Biochemist: How does a minibinder cover a site where greasy side chains mix with charges and polar backbone groups? That is the problem on this NIPSNAP domain-containing protein.

The target sequence is: MKHLTQTTWEVAQGREGDFIKVCRRSTQIHQRLGAEKVLLLNNVAGPGHTMTYVCSFPDAVALGAFLEALPSDDDWRALGGEFVSDPPARMVSQHITQDLFS

The starting binder is: MKKKKLILEEPEAGKDLTPLEVVSQLIELFSVLAEALQENPDSTVKVTVKDKKGKTKTLKYKFQNVPFDYLFAEIKANMKPGDTATIDVTIPPN

In silico complex, binder last:
Amino acid sequence: MKHLTQTTWEVAQGREGDFIKVCRRSTQIHQRLGAEKVLLLNNVAGPGHTMTYVCSFPDAVALGAFLEALPSDDDWRALGGEFVSDPPARMVSQHITQDLFS
Amino acid sequence: MKKKKLILEEPEAGKDLTPLEVVSQLIELFSVLAEALQENPDSTVKVTVKDKKGKTKTLKYKFQNVPFDYLFAEIKANMKPGDTATIDVTIPPN
Repeated sequence: MKHLTQTTWEVAQGREGDFIKVCRRSTQIHQRLGAEKVLLLNNVAGPGHTMTYVCSFPDAVALGAFLEALPSDDDWRALGGEFVSDPPARMVSQHITQDLFS
Repeated sequence: MKKKKLILEEPEAGKDLTPLEVVSQLIELFSVLAEALQENPDSTVKVTVKDKKGKTKTLKYKFQNVPFDYLFAEIKANMKPGDTATIDVTIPPN
């Protein structure tokens, strides 16, 4: 059963381009570490100034292997350090979900 | 003011966690942090990593800026085999 991580971000006004660039780097890292699919979702309708970052995994074991790989990945640590030093967005919510139709 | 506490242990050398055990640790962390975020978005996280000799180091986060899986990865990256991490969450009054 597929597992997903979903993070909803409130993006600082004028920082949308910066946040998208961060997410492009994050996508490449996460796909290399085992995410099947990565999406960055912008609301066409609904709350403005929010975006949702989604990673999918084929099962819980794949999610676990991904989580074990993150702490020692130099690219991930570098990206995270840059993000926290000058954050272009703040987290509104985060979820781990199962796709019950998968 | 409310406080919540979680303890994570890094296993001794040669006793690595399985991937499912790692997911279980993250789920436990998510549960504490998600409740705190829901109660007050200004909640904060303090992480104290203690080695076997009792030597400590402290990491502080305002978790609105830190995804829970990023925080998990940072905690694990700062731990050696046998270390313990204490995660103290402070939820200010509304």

Structural biologist: It has to bury nonpolar surface while leaving polar groups with partners or water. Here two binder helices and a loop meet the target's helices and strands. Every structure and binding effect we discuss is computed rather than measured.

Biochemist: Take the starting binder as the current lead. What do the swaps P19→G, V23→D and P67→Y do?

Structural biologist: Predicted affinity falls sharply. In the binder's first helix, P19 rests on target V61 and G64, and V23 on L63; loop residue P67 meets target W9. The variant cannot be placed reliably. Burying aspartate against leucine is probably costly, but no swap is isolated.

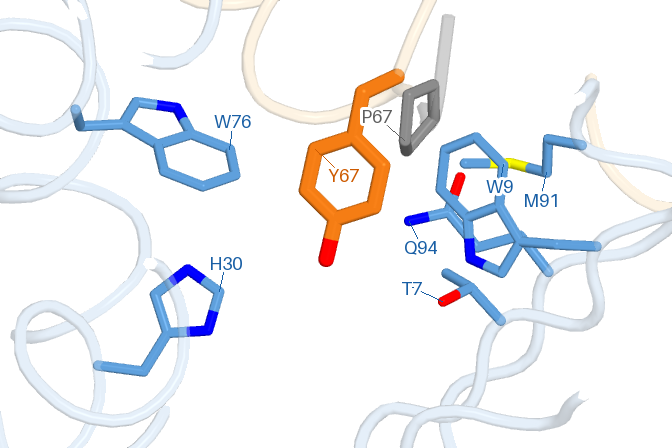
P67→Y near target W9, W76 and M91, with the old side chain gray, the new one orange and target residues blue. Each close-up shows one of several predicted models, with close polar atoms joined by dashes; the discussion ignores those that don't recur across predictions.

Biochemist: What about F68→H, D69→Y and K76→W, in the second helix?

Structural biologist: That ranks far lower, with no dependable pose. In the current lead, F68 lies against target M91 and Q94, its backbone and D69 both hydrogen-bond to Q94, and K76 touches target P71. Histidine may be too polar to replace phenylalanine beside methionine.

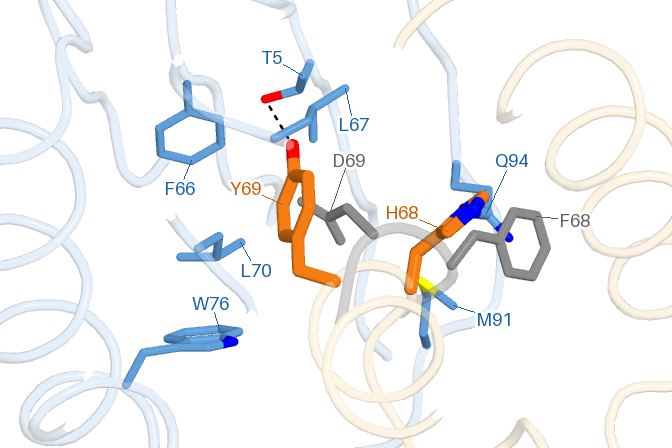
D69→Y and F68→H, with target L67, L70, M91 and Q94.

Biochemist: And P19→Q with N65→D?

Structural biologist: The pair is predicted to impair binding. Binder P19 originally covers target V61 and G64, while loop residue N65 meets target P87. Added polarity may suit those nonpolar surfaces poorly, though the new arrangement is uncertain.

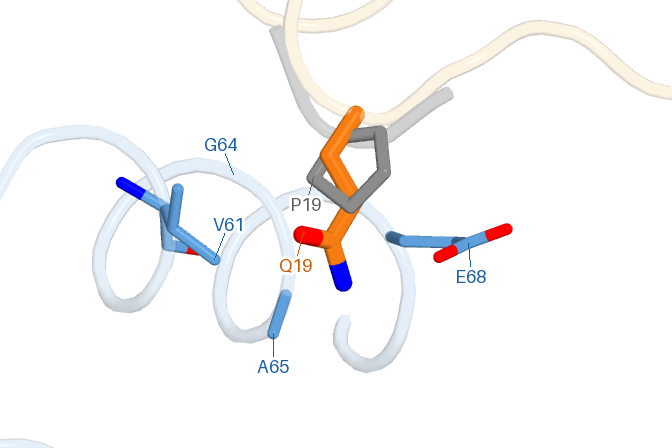
P19→Q, with target V61, G64, A65 and E68.

Biochemist: Suppose two tyrosines go in, P67→Y and D69→Y.

Structural biologist: By the model, the variant is much less likely to bind, and its position is unresolved. Compact P67 fits against target W9, and D69 hydrogen-bonds to target Q94. My inference is that the large rings crowd this region.

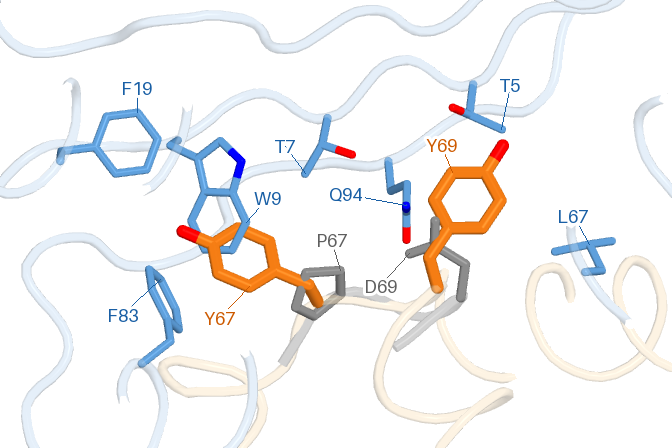
D69→Y and P67→Y laid onto the earlier pose, with target W9, F83 and Q94.

Biochemist: How do V66→F, D69→A and F72→D fare?

Structural biologist: They rank far lower, without a trustworthy pose. Binder V66 only grazes target V84 and M91, as F72 does target L67. Alanine cannot make D69's hydrogen bond, and replacing F72 with a charge might disturb the binder's own packing.

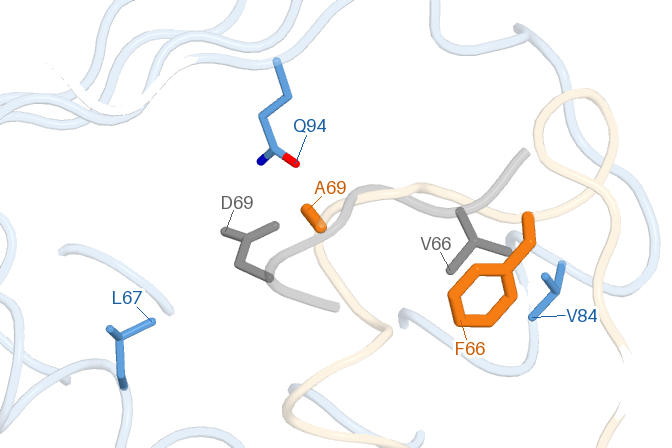
D69→A and V66→F laid onto the earlier pose, with target L67, V84 and Q94.

Biochemist: What happens with P19→M, V22→H and Q64→E?

Structural biologist: They are predicted to destabilize the complex greatly. Beforehand, binder P19 meets target V61 and G64, V22 sits on L67, and binder Q64 shares a backbone hydrogen bond with target M91. Glutamate could keep that bond in principle, and with no credible pose the cause stays open.

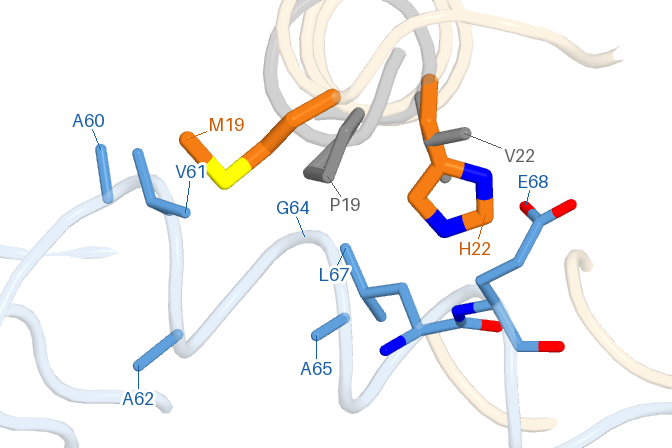
P19→M and V22→H laid onto the earlier pose, with target V61, G64 and L67.

Biochemist: And L37→V alone?

Structural biologist: Predicted affinity is essentially unchanged. L37, in the first helix, skims target M91, V92 and S93; the shorter valine skims only V92. Binder Q64 gains contact with target R90, and Y70 with V84, to no evident benefit. The swap is not kept.

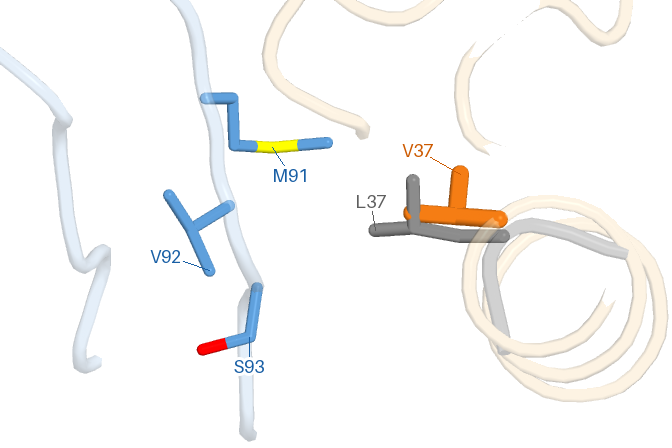
L37→V, with target M91, V92 and S93.

Biochemist: What of P41→R, Q64→S and F68→L?

Structural biologist: That variant ranks far lower and has no reliable placement. Binder P41 has no steady target contact, and Q64 bonds through its backbone. I therefore suspect the loss of F68's broad ring against target M91 and Q94, although the swaps come together.

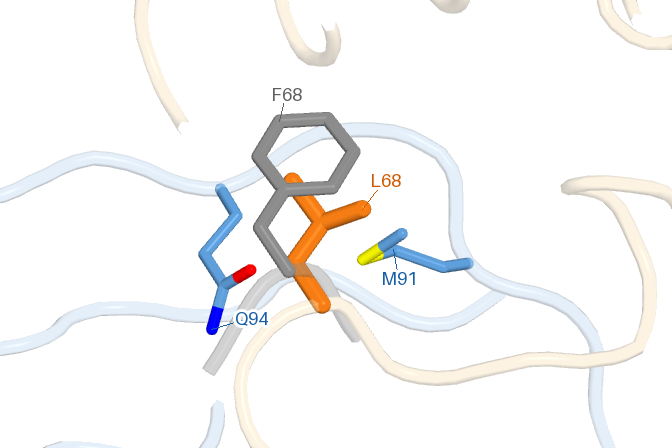
F68→L, with target M91 and Q94.

Biochemist: How about L20→P, L26→Y and N65→L?

Structural biologist: It ranks about level, so the current lead stays. Binder L20 covers target A60 and V61, whereas proline just brushes V61. Y26 retains the contacts with target L67 and I96, and L65 that with P87. Binder D69 loses its hydrogen bond to target Q94, suggesting that bond is dispensable here.

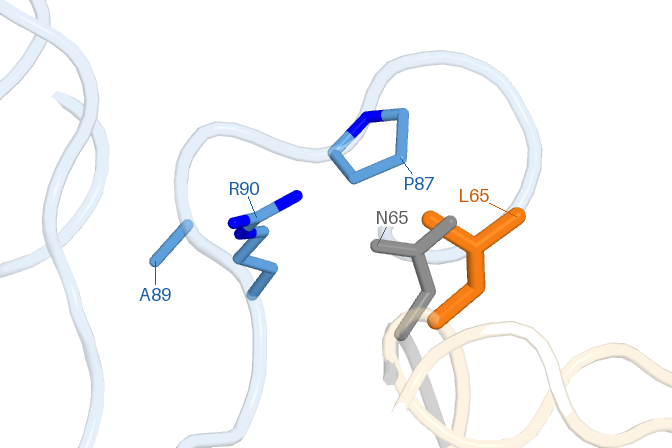
N65→L, with target P87, A89 and R90.

Biochemist: What does V23→F do?

Structural biologist: Predicted binding hardly changes. Valine touches target L63; phenylalanine also reaches H3 and A60. Binder V22, I27 and Y70 pick up target E68, I96 and V84, respectively. The contacts don't explain why this brings no gain, and the swap is set aside.

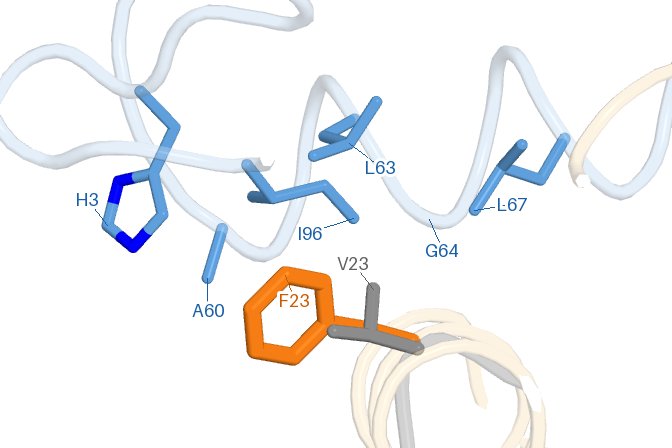
V23→F, with target H3, A60 and L63.

Biochemist: And L20→N, P67→Y and A73→Y?

Structural biologist: Predicted affinity drops steeply, leaving no clear pose. Binder L20 normally lies on target A60 and V61, P67 on W9, and A73 on L70 and P71. Asparagine offers less nonpolar surface, and the tyrosines may not fit where small residues sit.

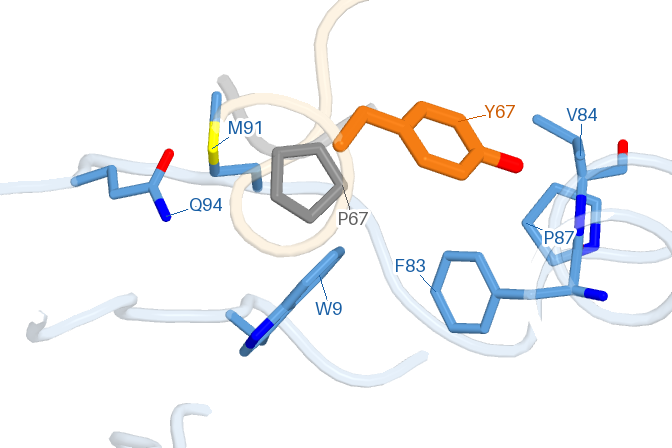
P67→Y laid onto the earlier pose, with target W9, F83 and M91.

Biochemist: What does V23→L do?

Structural biologist: It is predicted to improve binding greatly, and becomes the current lead. Leucine keeps valine's contact with target L63 and adds A60, while binder V22 gains target E68 and Y70 gains V84. Phenylalanine makes those contacts too, so shape probably matters: leucine may fill the space more comfortably than a rigid ring.

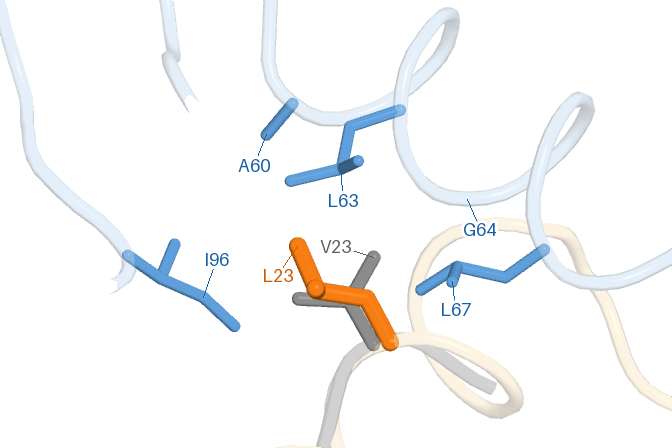
V23→L, with target A60, L63 and L67.

Biochemist: With L23 in place, what about P67→I and F72→M?

Structural biologist: The variant ranks far lower. Isoleucine extends beyond target W9 to W76, F83 and M91, and methionine meets target P71 where F72 grazed L67. Despite other added contacts, binder L26 leaves target I96, and the backbone hydrogen bonds from binder Q64 to M91 and F68 to Q94 disappear. The new packing seems to unseat the binder.

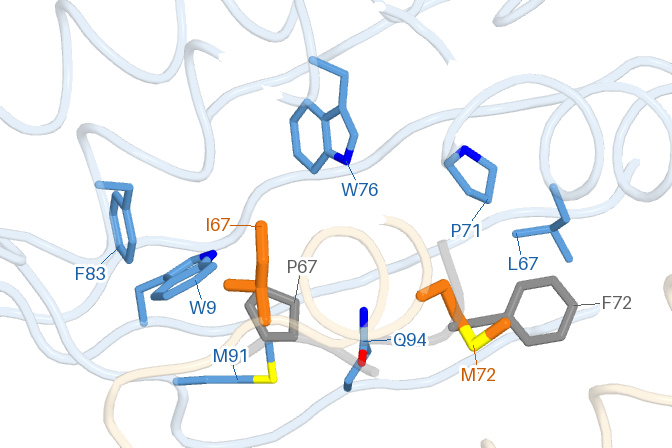
P67→I and F72→M, with target W9, P71, W76, F83 and M91.

Biochemist: And F68→D with D69→N?

Structural biologist: Binding is less likely, by the model. Position 68 trades target M91 and Q94 for a hydrogen bond to T7; position 69 trades its Q94 bond for contact with L67 and L70. Binder L37 settles onto the target strand, but P67 loses target W9 and Y70 loses W76. The new contacts apparently cannot repay the lost aromatic packing.

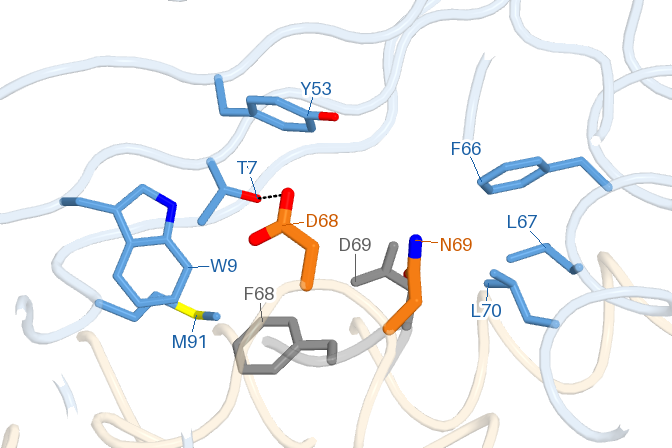
F68→D and D69→N, the old binder laid onto the new pose, with target T7, L67, L70 and M91.

Biochemist: What follows from A73→Y, K76→W and A77→Y?

Structural biologist: They are predicted to impair binding severely. All three original residues gather around target P71, with A73 also on L70 and A77 on R77. No convincing pose emerges, but three bulky rings plausibly hold the helices apart.

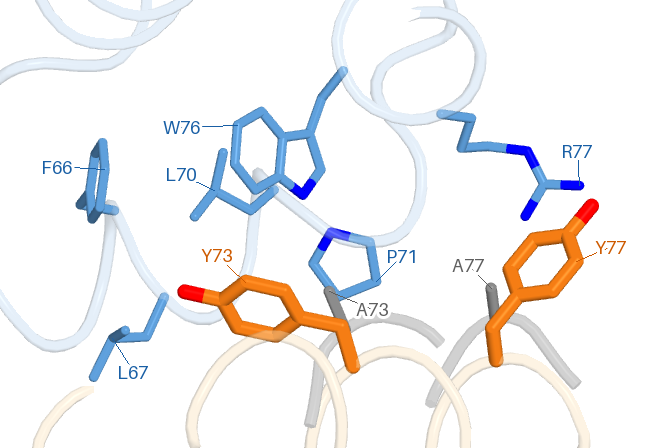
A73→Y and A77→Y, with target L70, P71, W76 and R77.

Biochemist: And V66→A?

Structural biologist: The ranking is about the same, and valine stays. Either loop residue makes only glancing contact with target M91, so trimming it probably removes little.

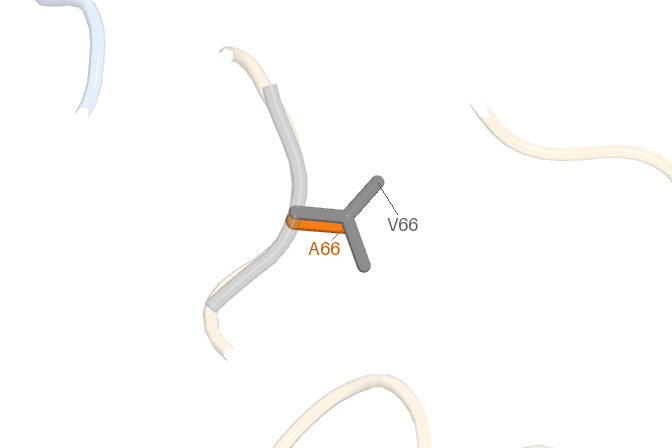
V66→A, with no target residue close enough to be drawn.

Biochemist: What about D16→K and F63→L, both in loops?

Structural biologist: Predicted affinity rises, and both join the current lead. D16 has no steady partner, whereas lysine forms a salt bridge with target E68. Position 63 grazes target M91 either way, and binder L37 now rests on M91. Charge pairing is the likeliest explanation, though neither swap is tested alone.

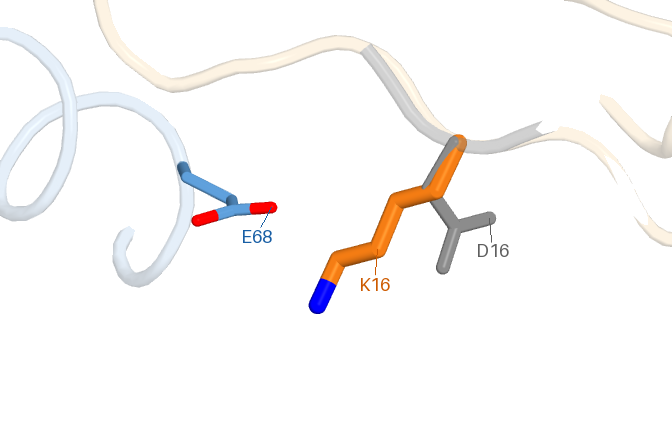
D16→K, with target E68.

Biochemist: How do V22→W, A34→E and A73→S fare?

Structural biologist: They are predicted to stabilize the complex, and all are carried forward. W22 keeps target L67 and E68 and reaches P71. A34 has no steady contact, but glutamate lies on target S93 and hydrogen-bonds to the Q94 backbone. S73 retains target L70 and P71 while adding a hydrogen bond to W76.

Elsewhere, binder Q38 and Y70 bond to the backbones of target V92 and G81, and binder V66 meets V84. Wider burial and better polar pairing may both contribute.

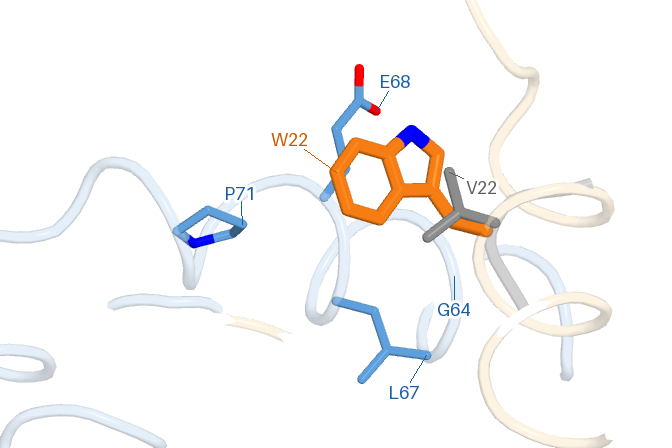
V22→W, with target G64, L67, E68 and P71.

Biochemist: And Q64→S with V66→L?

Structural biologist: Predicted affinity holds steady, and neither is kept. Serine gives up glutamine's contact with target R90 but preserves the backbone bond to M91, which needs no particular side chain. Leucine meets target V84 just as valine does.

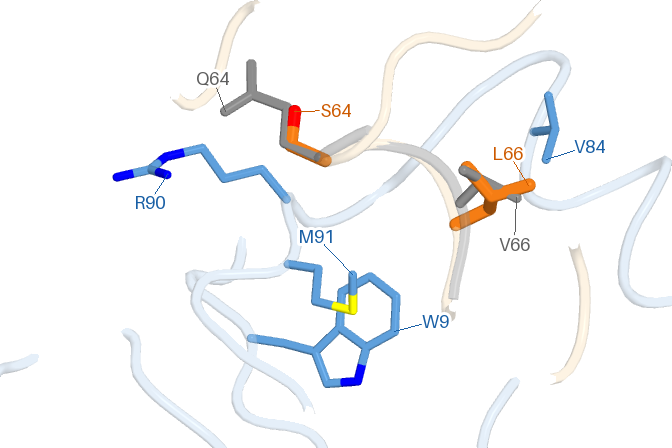
Q64→S and V66→L, with target V84, R90 and M91.

Biochemist: Which design ranks highest overall?

Structural biologist: The one carrying D16→K, V22→W, V23→L, A34→E, F63→L and A73→S. It ranks far above the start, with a confidently predicted interface.

Its sequence is: MKKKKLILEEPEAGKKLTPLEWLSQLIELFSVLEEALQENPDSTVKVTVKDKKGKTKTLKYKLQNVPFDYLFSEIKANMKPGDTATIDVTIPPN

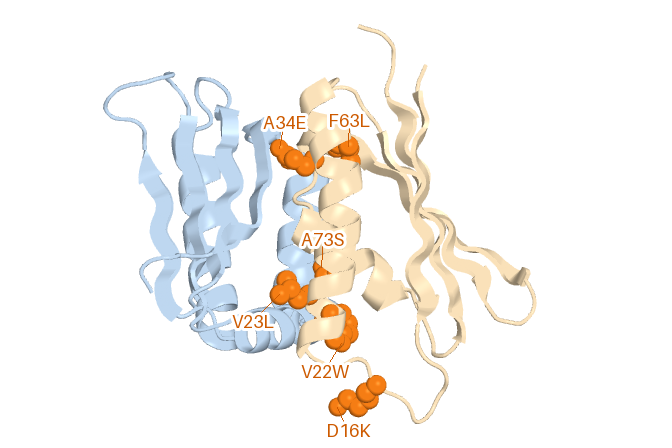
The whole final complex, target pale blue and binder pale orange, with side chains that differ from the start as orange spheres.

Biochemist: So what does this target want from a binder?

Structural biologist: The predictions favor a nonpolar first-helix face, built from P19, L20, W22, L23, L26 and F30, over the target helix from A60 to P71 and the strand around I96. Leucine at binder position 23 has the clearest individual support. They also favor compact P67 against target W9, aromatic F68 against M91 and Q94, and Y70 against W76, with small residues at binder positions 73 and 77 beside target P71.

Around that packing, the favored design pairs binder K16 and E74 with target E68 and R77, bonds S73 to target W76, and engages the target strand's backbone through E34, Q38 and the backbone of Q64. Binder positions 37, 64 and 66 tolerate some change.

The predictions disfavor aspartate at binder position 23, replacing F68, bulk at 67, and large rings across 73, 76 and 77, although those warnings come from combined swaps. Extra contacts appear to be a poor trade when they cost the backbone hydrogen bonds.